Researcher: What surface of the target does this minibinder cover?

Modeller: A mostly helical face of a CHAD domain-containing protein from Bacillales, where hydrophobic side chains lie among lysines, arginines and glutamines. Every structure and binding outcome here is a prediction from a modelled interface, not a measurement.

Researcher: The target sequence is: MENLTAEEKQQSVEAFKSIIRKSEKALSHMKTDAPQTRLLEKRMKAARIGAETLLARWEGRELDVCKTDLIEAKKELASLLLTLPSFLKRSKEGSGQRTYIMRRIEAIKVAVFYLDDLIEKIE

The 89-residue starting binder is: SDEEVIAKLLRIAKDGTVDELVESDDDDAVKALFRAGVSALISLADAGELSREQMIAVAEVLKKIADKYGAMFSLDPETKEIMYEDKDD

Modelled complex:
Amino acid sequence: MENLTAEEKQQSVEAFKSIIRKSEKALSHMKTDAPQTRLLEKRMKAARIGAETLLARWEGRELDVCKTDLIEAKKELASLLLTLPSFLKRSKEGSGQRTYIMRRIEAIKVAVFYLDDLIEKIE
Amino acid sequence: SDEEVIAKLLRIAKDGTVDELVESDDDDAVKALFRAGVSALISLADAGELSREQMIAVAEVLKKIADKYGAMFSLDPETKEIMYEDKDD
Repeated sequence: MENLTAEEKQQSVEAFKSIIRKSEKALSHMKTDAPQTRLLEKRMKAARIGAETLLARWEGRELDVCKTDLIEAKKELASLLLTLPSFLKRSKEGSGQRTYIMRRIEAIKVAVFYLDDLIEKIE
Repeated sequence: SDEEVIAKLLRIAKDGTVDELVESDDDDAVKALFRAGVSALISLADAGELSREQMIAVAEVLKKIADKYGAMFSLDPETKEIMYEDKDD
């Protein structure tokens, strides 16, 4: 985790930005106050906190997120690590989609690691 | 309508014709069916209008379409949670 290159750091931030953009697009077509809408909103909030956690660590930005929200973000991001490997297995070897999924998995692993560290220090 | 889209996807699941569908030359029709199918599944599932078996059957069709199309789609059969991401523009 701590031995990331500048390129790997940029790729990780871009992976979270991509999750956020796609989530925003999907939400624009969904009903408010529906179960799947609330799930996607929670996932998008976790992705925003993930990106902010990386930027705080790597660029010294302020992280203004309460402990409860850090814990929930870690939970949601860890849940993605349970599902994304199956998409990786079904993706075509050497494809752009496979690279895209790999970068998401790596970005999320880094964010969960830093979130875990942050949450532990607050207690 | 959402009911008509779901009925079509259930028929495809019953008939086992998803492989024939995803190999069709009409990529725009397949993409439109995928997007309509995900939307209909979300809507009817949230409304409590689908049995667990119906949701699973539709989800298996949509999963195969998503794999060919290059989108991400899954349904958790226990929680009924849907993960969906369309292909990049």

How do they meet?

Modeller: The binder's third helix and second strand meet target Gln36, its Met72 and Met83 lie against target Phe87, and its fourth helix faces target Arg90.

Researcher: What happens in the first step, with binder substitutions D67P and F73K?

Modeller: Predicted binding is greatly reduced, and the binder cannot be placed reliably. Its Asp67 originally forms a salt bridge with target Arg90, while its Phe73 only grazes the target. Proline removes that charge and may distort the fourth helix, though either substitution could be responsible. The start remains the running best.

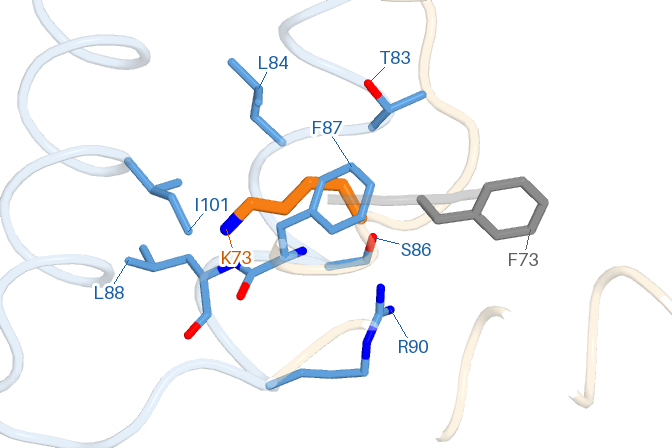
F73K overlaid on the earlier pose, with the old side chain gray, the new one orange and target residues, including Phe87 and Arg90, blue. These views use one predicted model apiece and draw its polar contacts as dashes; the description keeps to bonds found in a majority of the models.

Researcher: What about K80R, in the second strand?

Modeller: Predicted binding is improved, making this the running best. Lysine and arginine both hydrogen-bond to target Gln36 through their backbone, so the contacts do not explain the gain.

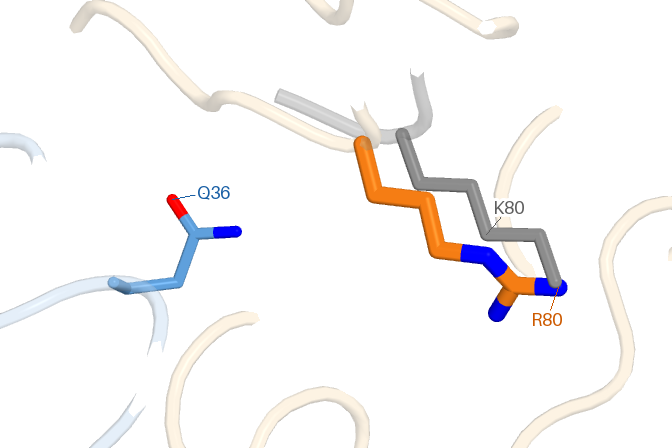
K80R beside target Gln36.

Researcher: And K8E, D76N and M83F?

Modeller: They bring a predicted gain and are carried forward. Binder Phe83 keeps methionine's contacts with target Arg43, Leu80, Thr83 and Phe87 and adds Leu84, which binder Met72 now touches too. The ring plausibly fills this largely hydrophobic patch better. The other two positions make no lasting target contact, but their contribution cannot be excluded.

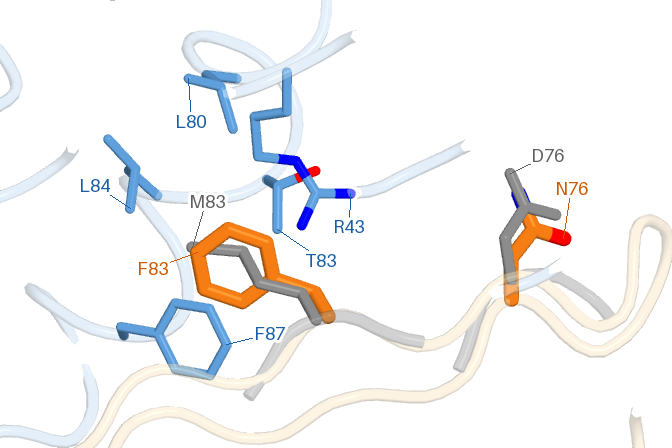
M83F and D76N, with target Arg43, Leu80, Leu84 and Phe87.

Researcher: How do A29S and S74T fare?

Modeller: The pair is expected to enhance affinity, and both stay. Binder position 29 has no stable target contact, while Thr74, in the first strand, rests against target Phe87 as serine does. Binder Met72 gains contact with target Tyr100, and binder Lys87 with target Gly96 and Gln97. Threonine suits strands and may steady this one, though its effect is not isolated.

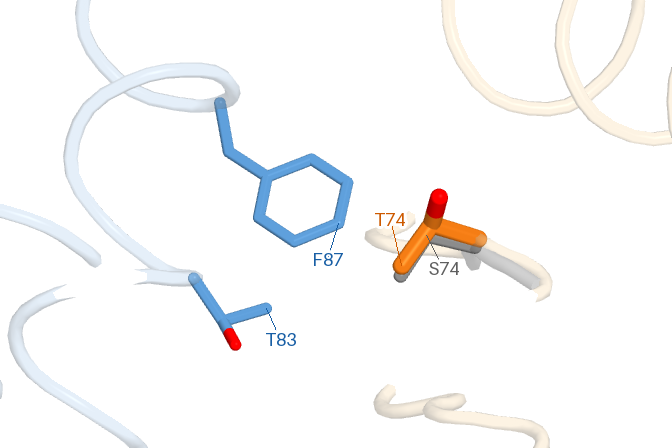
S74T near target Thr83 and Phe87.

Researcher: What follows from D46E, F73M and K87L?

Modeller: A large predicted loss, so none is kept. Binder Asp46 fits against target Ala34, Pro35 and Gln36 and hydrogen-bonds to the Gln36 backbone, whereas the longer glutamate retains only Pro35. Binder Leu87 loses lysine's contacts, including a backbone hydrogen bond to target Lys22, and binder Met73 makes no lasting contact. The pose shifts, perhaps because two anchors loosen together.

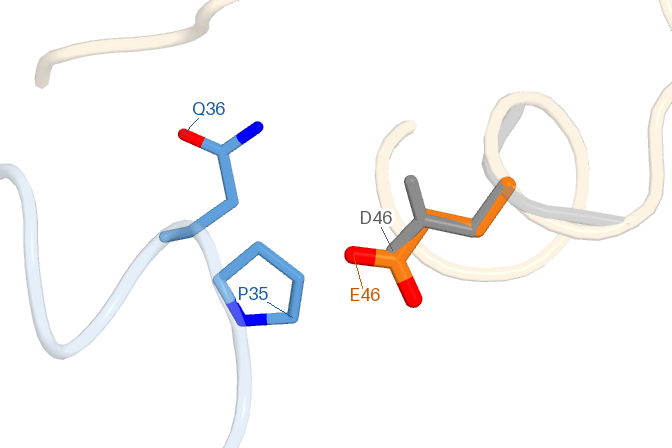
D46E by target Pro35 and Gln36, with the old binder overlaid on the new pose.

Researcher: And D15E with K87P?

Modeller: Predicted binding is essentially unchanged, and the running best stands. In the binder's tail, Pro87 keeps the backbone bond to target Lys22 and contact with Tyr100, but leaves Gly96 and Gln97. Binder Asp89 picks up target Lys25, and position 15 stays off the interface. The lysine side chain at 87 thus seems dispensable.

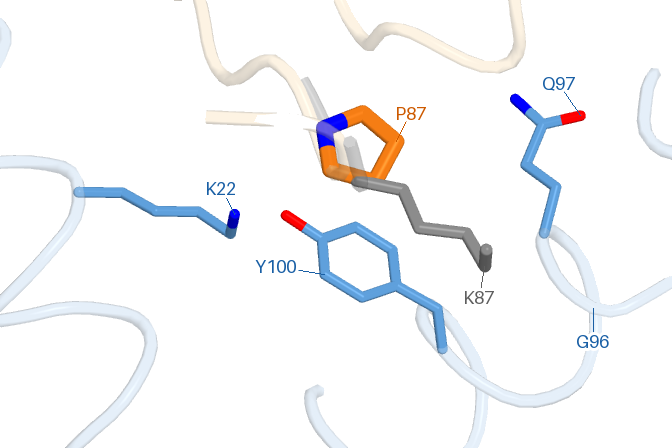
K87P with target Lys22, Gly96, Gln97 and Tyr100.

Researcher: What do L10K, V30L and K63E do?

Modeller: Predicted binding is stronger, and all three enter the running best. Binder Lys63 holds a positive charge near target Arg90; glutamate replaces that likely repulsion with a salt bridge. This is the probable cause, since positions 10 and 30 do not engage the target, but it is not isolated. Binder Ile42 also regains target Met30, while binder Met72 and Lys87 shed their recently added contacts.

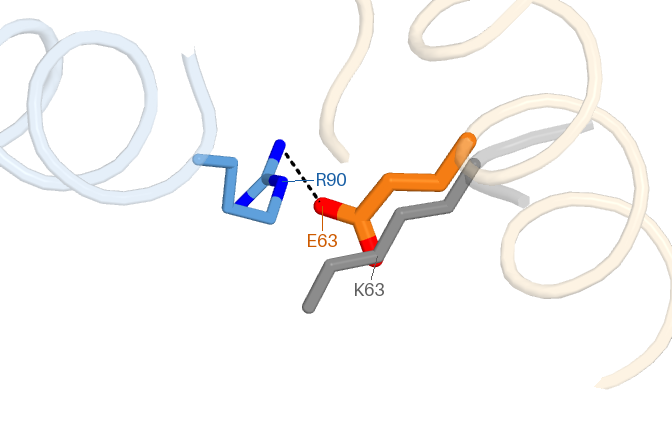
K63E beside target Arg90.

Researcher: How about I42Q, E63Y and A71S?

Modeller: Predicted binding is much weaker, with no dependable placement, so they are dropped. In the running best, binder Ile42 lies against target Met30 and Gln36, and binder Ala71 skims target Gln97. Making position 42 polar and removing the charge at 63 could both hurt.

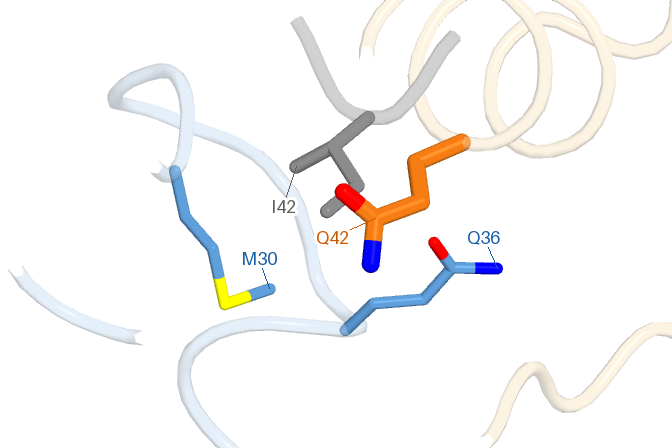
I42Q near target Met30 and Gln36.

Researcher: And V18A, S43D and A57E?

Modeller: Expected affinity is about the same, and none is adopted. These binder helix positions make no persistent target contact before or after.

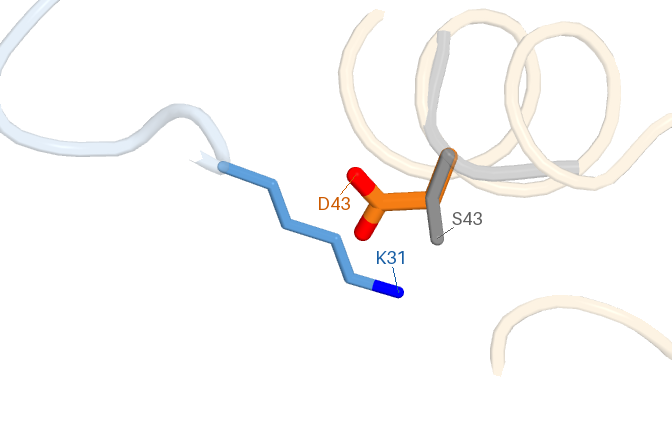
S43D with target Lys31.

Researcher: What does E63W do alone?

Modeller: It is expected to reduce affinity sharply, so binder Glu63 stays. Tryptophan still leans on target Arg90 but cannot form the salt bridge. This single substitution suggests that bulk cannot replace charge pairing here.

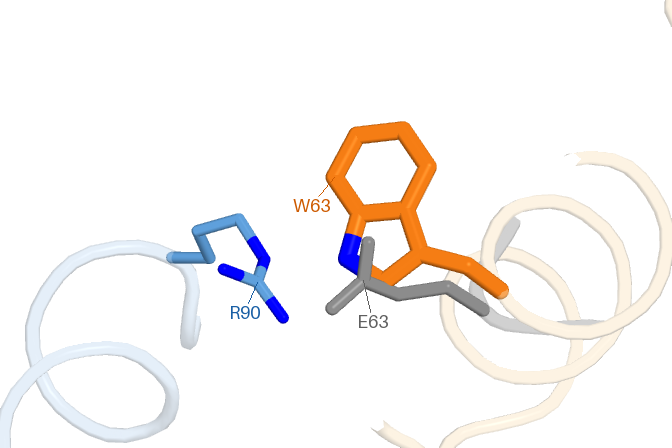
E63W beside target Arg90.

Researcher: What about D15E, S43D and Q54E?

Modeller: Predicted binding is effectively unchanged, as is the running best. Neither the old nor the new residues engage the target steadily. Extra negative charge apparently offers little without a partner.

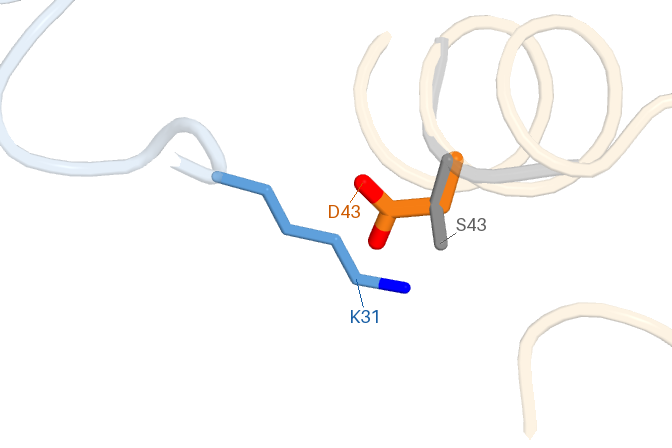
S43D and target Lys31.

Researcher: And S43D with D67Q and I82Y?

Modeller: This step gives a large predicted loss and is set aside. Binder Gln67 only brushes target Arg90, without aspartate's salt bridge. Binder Asp43 now hydrogen-bonds to target Gln36, and binder Tyr82 touches target Leu39 and bonds to the Gln36 backbone. However, binder Asp46 loses its own bond to that backbone, and binder Ile42 leaves target Met30. The new contacts seem not to repay those lost.

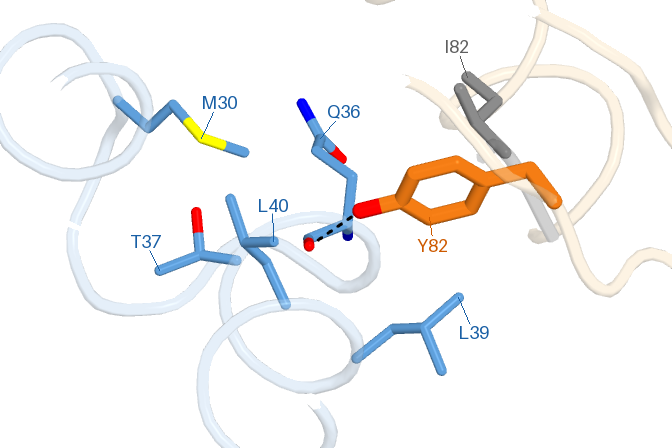
I82Y among target Met30, Gln36, Thr37 and Leu39.

Researcher: How do S39D, Y69I and T74E fare?

Modeller: Predicted binding is far weaker, leaving the running best in place. Unlike threonine, binder Glu74 makes only glancing contact with target Phe87. The pose moves, and binder Asp67 sits less closely against target Arg90. A charge may suit the aromatic surface poorly, although positions 39 and 69, both off the interface, could affect the binder's fold.

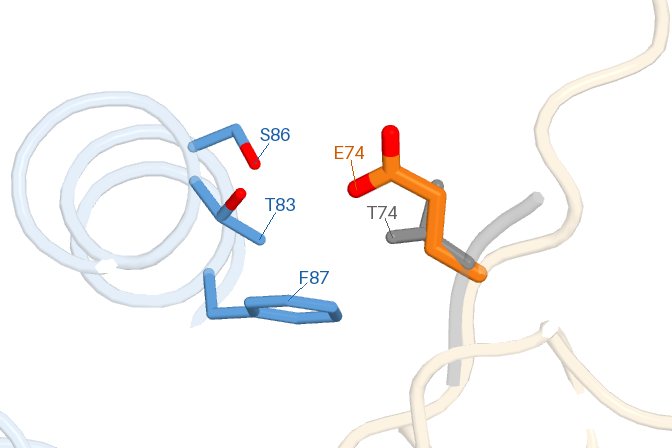
T74E near target Thr83, Ser86 and Phe87.

Researcher: What comes of D67A, E81G and Y84T?

Modeller: A large predicted loss, with no trustworthy bound arrangement, so none is retained. Alanine cannot make binder Asp67's salt bridge to target Arg90. Glycine removes the binder side chain resting on target Leu39 and may loosen the second strand, while binder Tyr84 only grazes target Ala26 beforehand. Their effects cannot be separated.

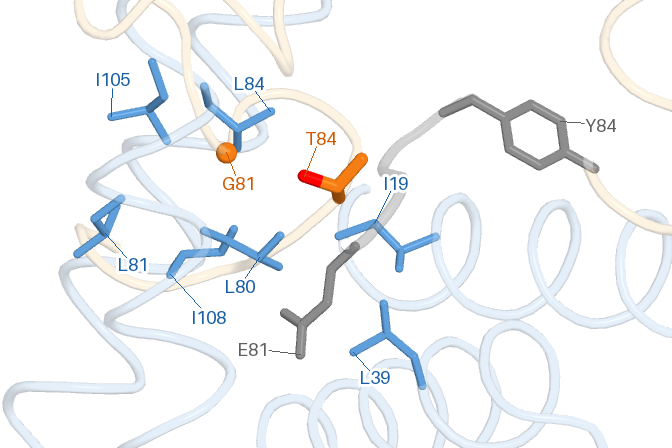
Y84T and E81G overlaid on the earlier pose, with target residues including Ile19, Leu39 and Leu80.

Researcher: And A57E alone?

Modeller: Predicted binding holds level, and alanine stays. Neither residue at this position in the binder's fourth helix reaches the target.

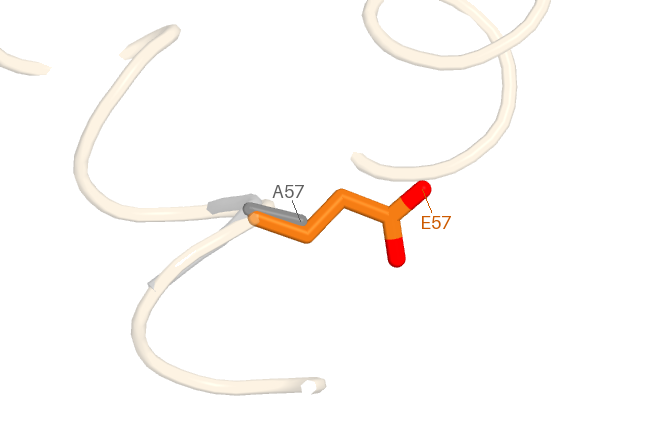
A57E, with no target residue close enough to draw.

Researcher: What about D46S, E63D and I82Y?

Modeller: They are expected to reduce affinity greatly, and no reliable complex emerges, so they are discarded. Binder Asp63 keeps the charge but may be too short for target Arg90. The other two alter binder residues that both hold target Gln36, so the cause is uncertain.

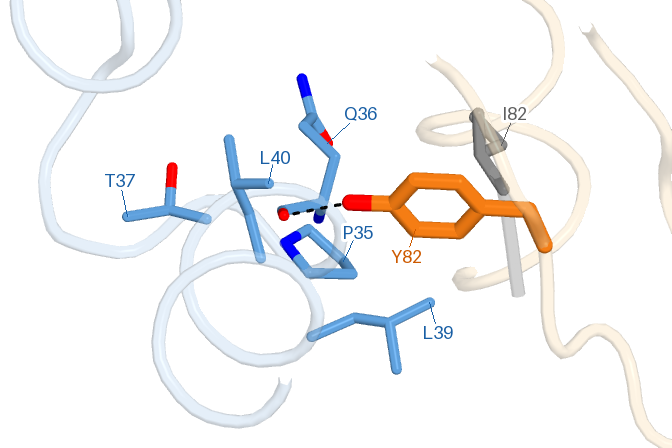
I82Y with target Pro35, Gln36, Thr37 and Leu39.

Researcher: Which design is best overall?

Modeller: The one carrying K8E, L10K, A29S, V30L, K63E, S74T, D76N, K80R and M83F, with predicted binding far stronger than the start's. Its sequence is: SDEEVIAELKRIAKDGTVDELVESDDDDSLKALFRAGVSALISLADAGELSREQMIAVAEVLEKIADKYGAMFTLNPETREIFYEDKDD

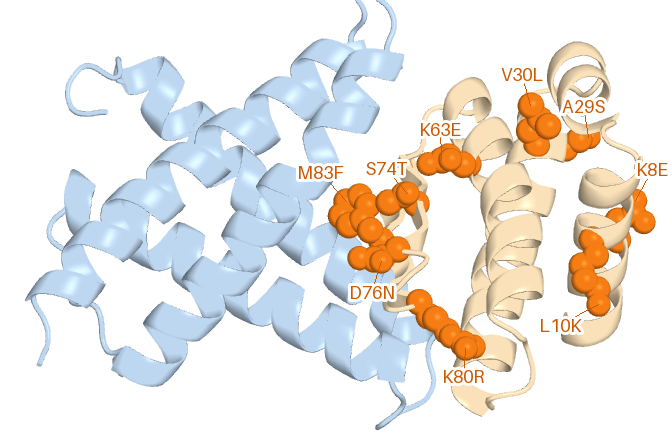
The final complex, with the target pale blue, the binder pale orange and side chains that differ from the start as orange spheres.

Researcher: What does this target want from a binder?

Modeller: The predictions favor acids placed directly against its basic residues, especially binder Glu63 and Asp67 at target Arg90. Binder Glu85, Asp88 and Asp89 likewise pair with target Arg104, Lys22 and Lys25, though no step varies them. The patch around target Phe87 suits uncharged residues: binder Met72, Thr74 and Phe83. Around target Gln36, the favored binder has hydrophobic Ile42, short Asp46, and backbone hydrogen bonds from Arg80 and Ile82.

The clearest thing to avoid is trading binder Glu63's salt bridge for bulk. Less certainly, because those substitutions come in groups, the predictions disfavor replacing binder Asp46 or Asp67, a charge at 74, and a large aromatic at 82.